The target is a DUF6913 domain-containing protein from Flavobacterium limi, possibly a single domain of it. Its site combines a charged loop, the edge of a strand and neighbouring hydrophobic patches, and the binder is an antibody Fv. All structures and binding changes described here come from computation, not experiment.

Target sequence: MFLNYLKDFFIKKTLKNNLLNVKKEVFTSNVQTIGLLIDESDFSYSKLIIDELILNGITPGNIKVVVYRNKFRDKEEYEFPTFTKKHIDWNGEIKLPFLTEFIETEFDLLISYYDVQKPTLKLITNQSKAKFKVGFASIDKNINRWMINTSLSNYKLFVFELFKYLKNIK

Starting Fv, numbered sequentially along each chain: VH: EVQLVESGGGLVQPGGSLRLSCAASGFSFGTYKIHWVRKAPGKGLEWVARIYAFQEITRYADSVKGRFTISADTSKNTAYLQMNSLRAEDTAVYYCSRFENFIFPLLDYWGQGTLVTVSS VL: DIQMTQSPSSLSASVGDRVTITCRASQDIKNDLAWYQEKPGKAPKLLIYSADYLQSGVPSRFSGSRSGTDFTLTISSLQPEDFATYYCQQSYKRPFTFGQGTKVEIK

Here is the predicted structure of the unmutated complex.
């Protein structure tokens, strides 16, 4: 409990410092590669969102998914690369190889699919090298470049609004 | 470059044992799932076992449960298949393969295979 | 376990022929199906994933399709290097099972 409090504190401090130094991103009009950072602590929407992305013309092999959960379910084998808060060091450093790879990948688009503010998730979104970042309107306005006002369960509307926006800027 | 190399195959009598190795390079297999798949003469591909070292999970086909044990040494980037109480029907080419799990569950890289012959 | 039934079990064809291989799932598996090519003495090779998406580096003469629980691999113009055994695999529900294979031979 105390370690989690310290971890949250350092993550929040890192986010505050990073947001003061936000780099202006130049958005390209051609979205081919997508990163999906998704909170599945309560419900699993990954496959449903992937299906909607494919229906909108995204090649499946160009999508990479990482999943956050509050904790691992005992003996459950996850389909996608999955992490918890314990995989973030006490000082907020990310050392898990698939997370590091995800962060360093320059996706055309990062979809941050969480509607509840969690410092760990906001840190991953902030540190990502993705060219354009989209998420929910309920998240701190400085985390994502574009925000969609819907609920976590309404993934069809989320993807519809996302692609409506992407068409308008082309 | 992602590579998987199987070794340890050979001729063994029924009831005998062998240990197969799968040496991985070009990726850290501790965060990927490693599968063993076999092909018996005149038959198709049959899944045998998998290991996910990150979550410490192993799984086996019913045909090999209790006789085969899959393990890994992440410091050597190597998976193992210990095969005990071998039977003639275990005669096959044994492949190891990497399970891609970023997007779709599929076996994206395979080794060349190692032949196991169980015969009197 | 989900049963994957391939047909035919073997076929003979000439270079240039259009070849069609079918794989039937025992239940709905959505689009979670892959096709592999296996040649003697070679590592198996992923051709098609998600029913109809071509893996990088695979020639465009290969294509996949789905109709309900029936999946099809098509080779539009058979080449000498395409004589091999082809397997489907479902990835919808563990254990991820294979079809029994289809051997494509020289006529």

In the starting design, heavy-chain Lys33 and Arg50 and light-chain Arg94 form salt bridges with target Glu77. Heavy-chain Phe102 pairs its backbone with target Val65, heavy-chain Ile103 rests on target Ile50 and Ile63, and light-chain Tyr49 and Tyr53 cover the target loop from Thr59 to Gly61. This design is the initial reference, the best so far, from which each candidate is made and against which it is judged.

The first candidate changes heavy-chain Lys33 to Arg and light-chain Asp32 to Tyr, and comes out ahead in the prediction. Arg33, in CDR-H1, keeps the lysine's salt bridge to target Glu77 and its hydrogen bond to the Tyr78 backbone. Tyr32, in CDR-L1, lies against target Lys47, where the aspartate made no steady contact. Arginine's broad charged group suits a carboxylate, and an aromatic ring suits lysine's long chain, so either could be responsible. Both enter the reference.

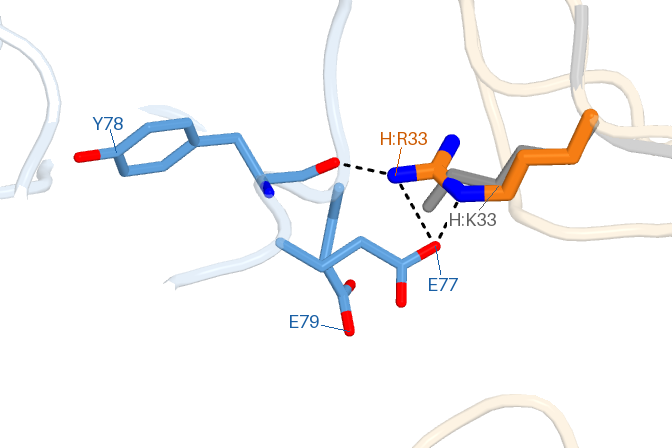
Heavy-chain Lys33 to Arg beside target Glu77, Tyr78 and Glu79, with the old side chain gray, the new one orange and the target blue. Throughout, dashed lines are the polar contacts of just the one model drawn; the description keeps to bonds found in a majority of the models.

Changing heavy-chain Thr31 to Ser also gives a binder expected to be stronger. The threonine only rested on target Phe98. Serine keeps that contact and adds hydrogen bonds to target Glu101 and the backbone of Pro97 and Phe98, while neighbouring heavy-chain Tyr32 also engages Glu101. Losing the methyl group probably lets CDR-H1 settle closer to this helix. Ser31 is carried forward.

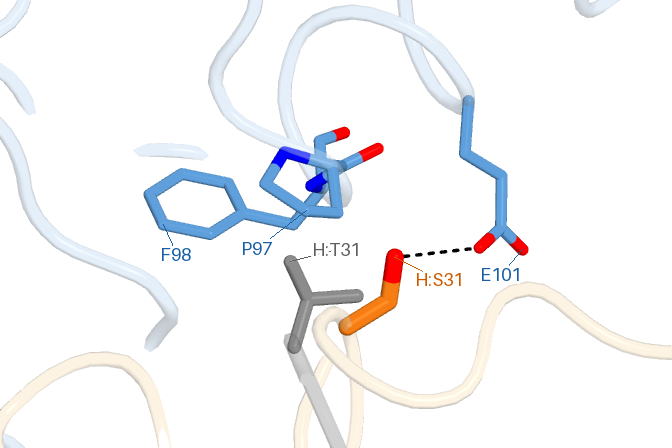
Heavy-chain Thr31 to Ser near target Pro97, Phe98 and Glu101, with the old binder laid onto the new pose.

Heavy-chain Phe54 to His, together with heavy-chain Phe104 to Tyr, comes out ahead in the prediction. In CDR-H2, Phe54 lay against target Phe72, His87, Leu96 and Phe98; the smaller, polar histidine instead hydrogen-bonds to the Lys95 backbone and touches Pro97. In CDR-H3, Tyr104 rests on target Pro60, a contact the phenylalanine had stopped making steadily. A directed hydrogen bond or ring-on-proline stacking may explain the gain, but the two are not separated. The reference takes both changes.

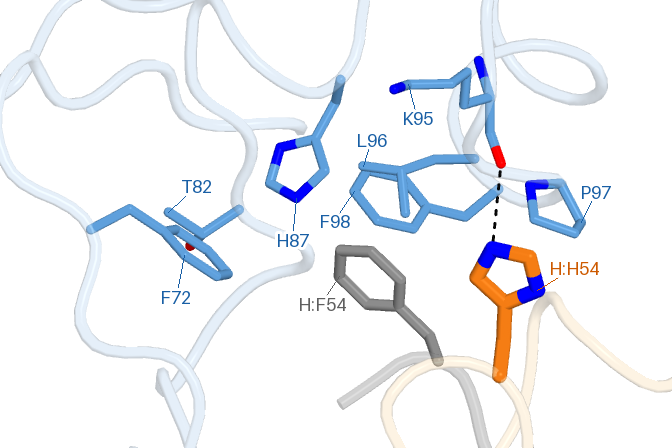
Heavy-chain Phe54 to His among target Phe72, Thr82, His87 and Lys95 to Phe98.

With heavy-chain Phe102 to Val, the candidate is expected to be a much weaker binder. This CDR-H3 ring touched target Lys64, Val66, Pro81, Phe98 and Glu101, and its backbone paired with Val65. Valine reaches only Ile63, and heavy-chain Ser31 loses its hydrogen bonds too. A short branched side chain appears unable to span the gap between strand and helix, so Phe102 stays.

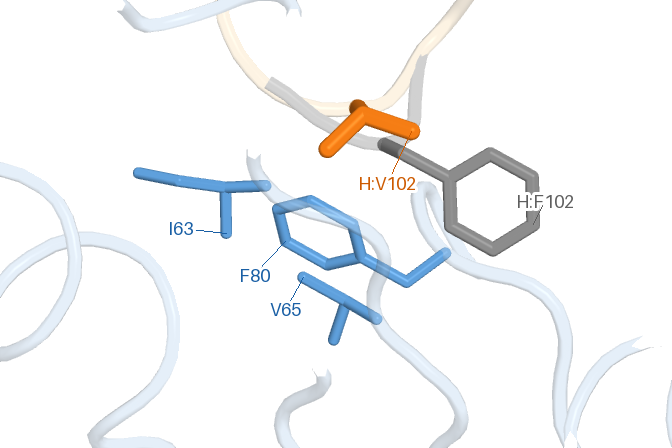
Heavy-chain Phe102 to Val near target Ile63, Val65 and Phe80, with the old binder laid onto the new pose.

Pairing heavy-chain Ser28 to His with heavy-chain Glu100 to Asp puts the candidate far behind in the prediction. Ser28 only grazed target Pro97 and Glu101, whereas histidine presses on Pro97, and heavy-chain Ser31 loses its bonds to both. Position 100 makes no steady target contact with either acid. Crowding of CDR-H1 is a plausible cause, and neither change is kept.

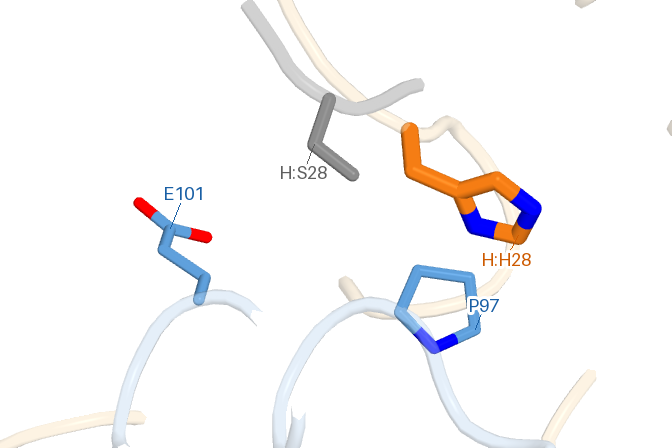
Heavy-chain Ser28 to His beside target Pro97 and Glu101.

Heavy-chain Ser28 to His alone is likewise expected to bind much more weakly, so this change is enough to do the damage. The ring contacts target Pro97 and Glu101, but heavy-chain Ser31 loses its hydrogen bonds to them, and Tyr32 its bond to Glu101. The extra packing seems to cost better polar contacts. The reference keeps Ser28.

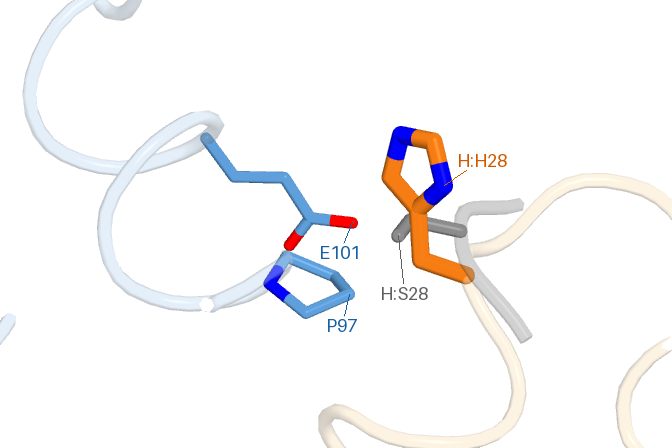
Heavy-chain Ser28 to His with target Pro97 and Glu101.

Combining heavy-chain Ser28 to His with heavy-chain Gly30 to Ile also falls far behind in the prediction. Both new side chains lean on target Pro97, which the originals hardly reached, and the same CDR-H1 hydrogen bonds disappear. Since His28 does this unaided, the isoleucine's share is unclear. Both are dropped.

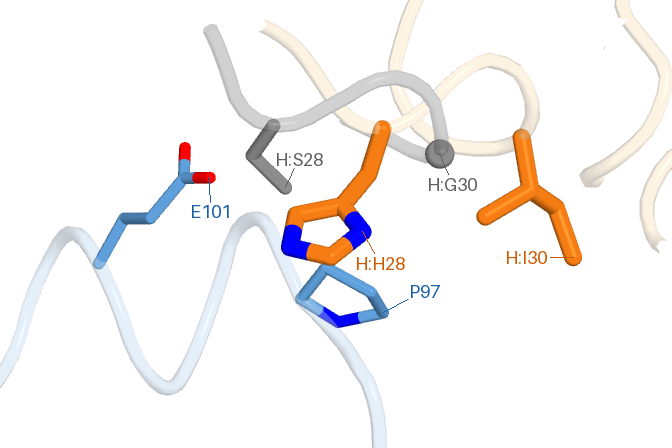
Heavy-chain Ser28 to His and Gly30 to Ile near target Pro97 and Glu101.

Light-chain Lys30 to Asp yields a binder expected to be far weaker, with no reliable placement on the target. This CDR-L1 lysine had no steady target contact, so contacts do not explain the result. Reversing its charge may disfavor the approach to an acidic site. Lys30 remains.

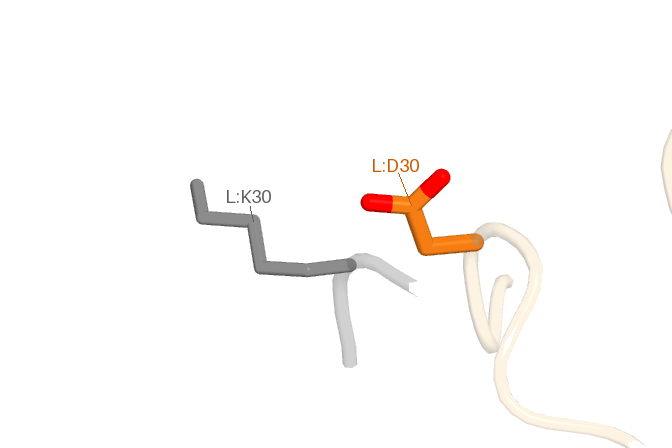
Light-chain Lys30 to Asp, with no target residue close enough to draw.

A candidate with heavy-chain Asn101 to Arg and light-chain Tyr49 to Trp comes out far behind in the prediction. Asn101, in CDR-H3, bonded to the target Glu79 backbone and touched Phe80 and Pro81. Arginine gains a salt bridge to Glu79 but loses the backbone bond and brings its charge close to target Lys47. At framework position 49, tryptophan covers target Pro60 and Gly61 without tyrosine's hydrogen bond to the Gly61 backbone. The binder shifts and heavy-chain Ser31 loses its bonds. Either change could be the cause, and neither is adopted.

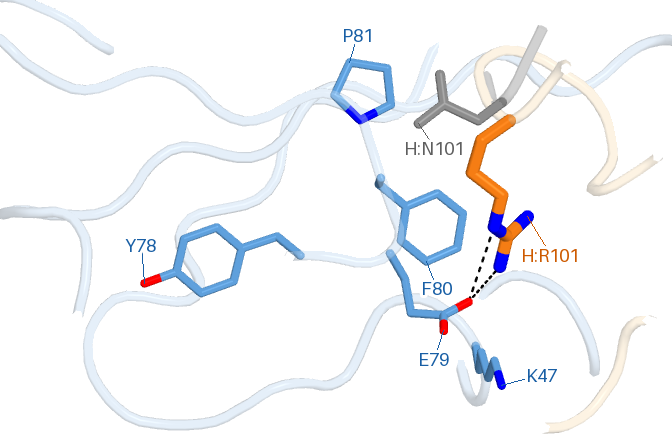
Heavy-chain Asn101 to Arg beside target Lys47 and Tyr78 to Pro81.

Heavy-chain Gly30 to Ile with heavy-chain Leu106 to Ser is expected to be a much weaker binder. Ile30 again meets target Pro97, the Fv moves, and CDR-H1 loses hydrogen bonds to Pro97 and Glu101. Neither residue at 106 holds a steady target contact, though leucine may support CDR-H3 from within. The reference stands.

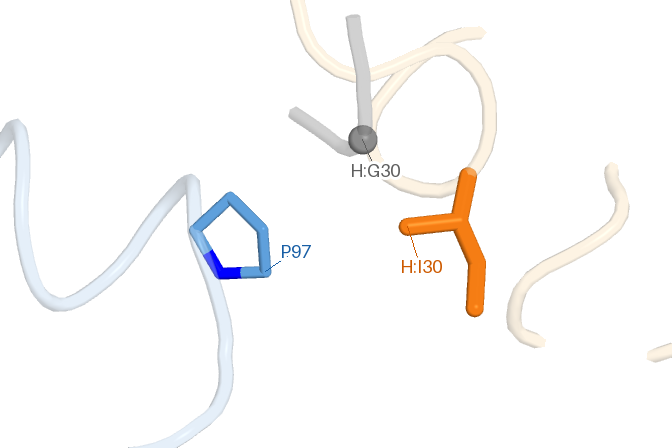
Heavy-chain Gly30 to Ile beside target Pro97.

Together, heavy-chain Ser28 to His and Phe102 to Val land far behind in the prediction, as each does alone. His28 sits on target Pro97, while Val102 only brushes Lys64 and Phe80 and lacks the backbone pairing with Val65. Neither compensates for the other, and both are discarded.

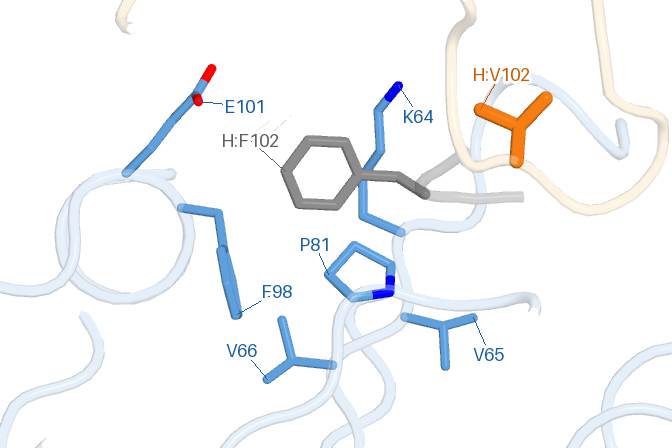
Heavy-chain Phe102 to Val among target Lys64, Val65, Val66, Pro81, Phe98 and Glu101.

Much weaker binding is also expected from heavy-chain Ser28 to His with light-chain Lys30 to Asp. His28 meets target Pro97, Asp30 finds no steady partner, and the binder shifts, giving up CDR-H1 bonds to Pro97 and Glu101. This agrees with the single changes and leaves the reference in place.

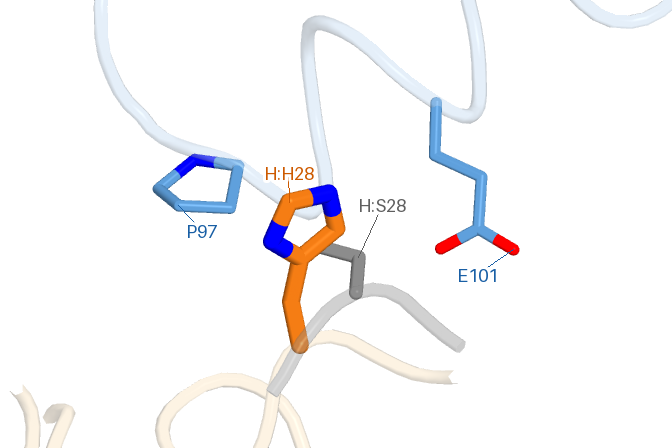
Heavy-chain Ser28 to His next to target Pro97 and Glu101.

Changing heavy-chain Tyr32 to Glu and heavy-chain Tyr104 to Phe leaves the candidate far behind in the prediction, without a dependable bound structure. Tyr32 packed against and hydrogen-bonded to target Glu101, so glutamate would face a like charge. Phe104 removes the hydroxyl from the ring on target Pro60, but earlier references tolerated it, making repulsion the likelier cause. Both tyrosines stay.

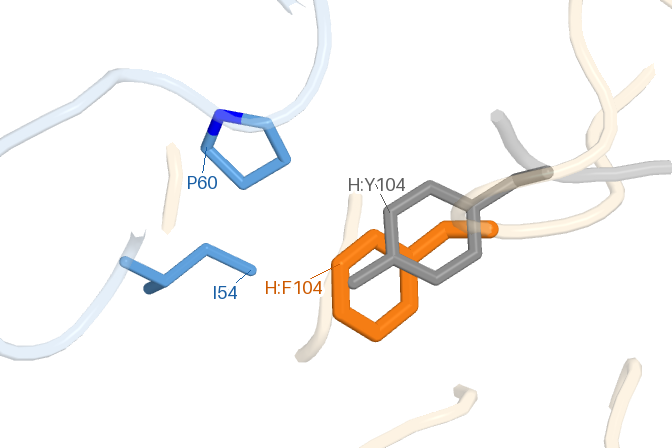
Heavy-chain Tyr104 to Phe near target Ile54 and Pro60.

For heavy-chain Ser31 to Leu with light-chain Tyr49 to Leu, the expectation is a far weaker binder, again of uncertain placement. Both changes remove a hydroxyl from a residue that hydrogen-bonded to the target, at Pro97, Phe98 and Glu101 for the serine and Gly61 for the tyrosine. Leucine may also be too bulky where serine outdid threonine. Neither is retained.

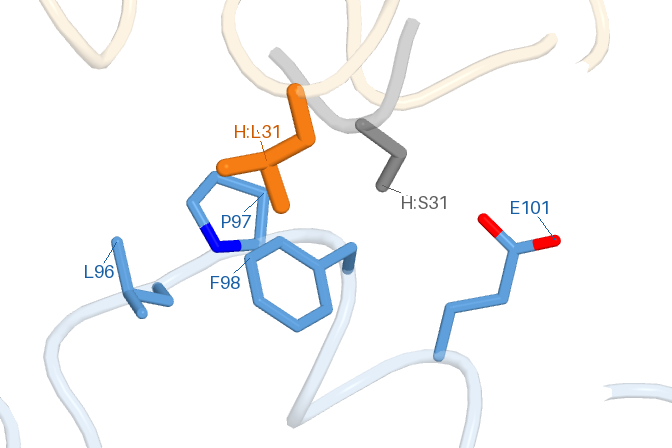
Heavy-chain Ser31 to Leu near target Leu96, Pro97, Phe98 and Glu101, with the variant laid onto the earlier pose.

Heavy-chain Gly30 to Tyr plus light-chain Arg94 to Lys comes out far behind in the prediction. Tyr30 reaches target Leu96, but CDR-H1 again loses bonds to Pro97 and Glu101. In CDR-L3, Lys94 preserves the salt bridge to target Glu77 without arginine's packing. Bulk at 30 fits the earlier pattern, though the lysine may contribute. The reference is unchanged.

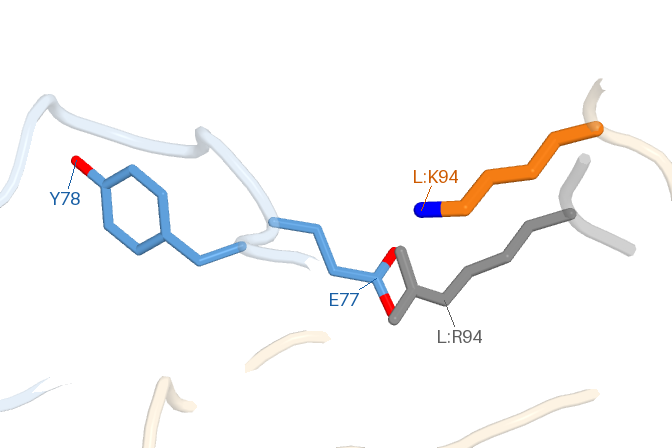
Light-chain Arg94 to Lys beside target Glu77 and Tyr78.

The candidate carrying heavy-chain Ile57 to Asn and light-chain Tyr49 to His is expected to bind much more weakly. In CDR-H2, Asn57 trades packing on target Lys75 and Glu77 for a hydrogen bond to the Asp74 backbone. The shorter His49 scarcely reaches target Pro60 and Gly61. Heavy-chain Arg33 also loses its salt bridge, and heavy-chain Tyr32 its hold on Glu101. One new bond apparently cannot offset these losses, and both changes are set aside.

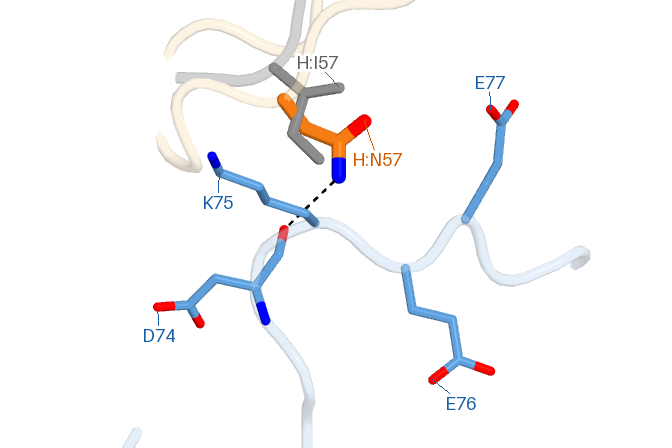
Heavy-chain Ile57 to Asn beside target Asp74 to Glu77.

The best design overall is the third candidate, with heavy-chain Ser31, Arg33, His54 and Tyr104 and light-chain Tyr32. It is expected to be a far stronger binder than the starting Fv, and its interface is modelled with confidence.

Final Fv: VH: EVQLVESGGGLVQPGGSLRLSCAASGFSFGSYRIHWVRKAPGKGLEWVARIYAHQEITRYADSVKGRFTISADTSKNTAYLQMNSLRAEDTAVYYCSRFENFIYPLLDYWGQGTLVTVSS VL: DIQMTQSPSSLSASVGDRVTITCRASQDIKNYLAWYQEKPGKAPKLLIYSADYLQSGVPSRFSGSRSGTDFTLTISSLQPEDFATYYCQQSYKRPFTFGQGTKVEIK

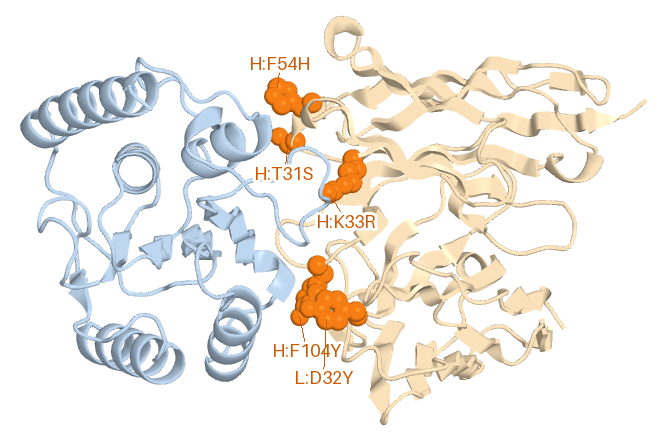
The final complex, with the target pale blue, the binder pale orange and the side chains that differ from the start as orange spheres.

The predictions favor a binder that holds several parts of this site at once. At the target helix bearing Pro97, Phe98 and Glu101, they favor a small hydroxyl at heavy-chain 31, tyrosine at 32 and small residues at 28 and 30, with His54 bonding to the nearby target Lys95 backbone. The strand edge calls for a large aromatic at heavy-chain 102, beside hydrophobic Ile103 and neutral, polar Asn101. Target Glu77 is met by positive charge from heavy-chain Arg33, Arg50 and Arg59 and light-chain Arg94, with heavy-chain Ile57 packed alongside. Target Pro60 and Gly61 suit tyrosines at heavy-chain 104 and light-chain 49 and 53.

The clearest things to avoid, each predicted to weaken binding on its own, are histidine at heavy-chain 28, valine at heavy-chain 102 and aspartate at light-chain 30. Paired changes also caution against bulk at heavy-chain 30 or 31, an acid facing target Glu101, a positive charge near target Lys47 and replacing light-chain Tyr49. Above all, the predictions favor preserving the CDR-H1 hydrogen bonds to the helix over adding contacts at their expense.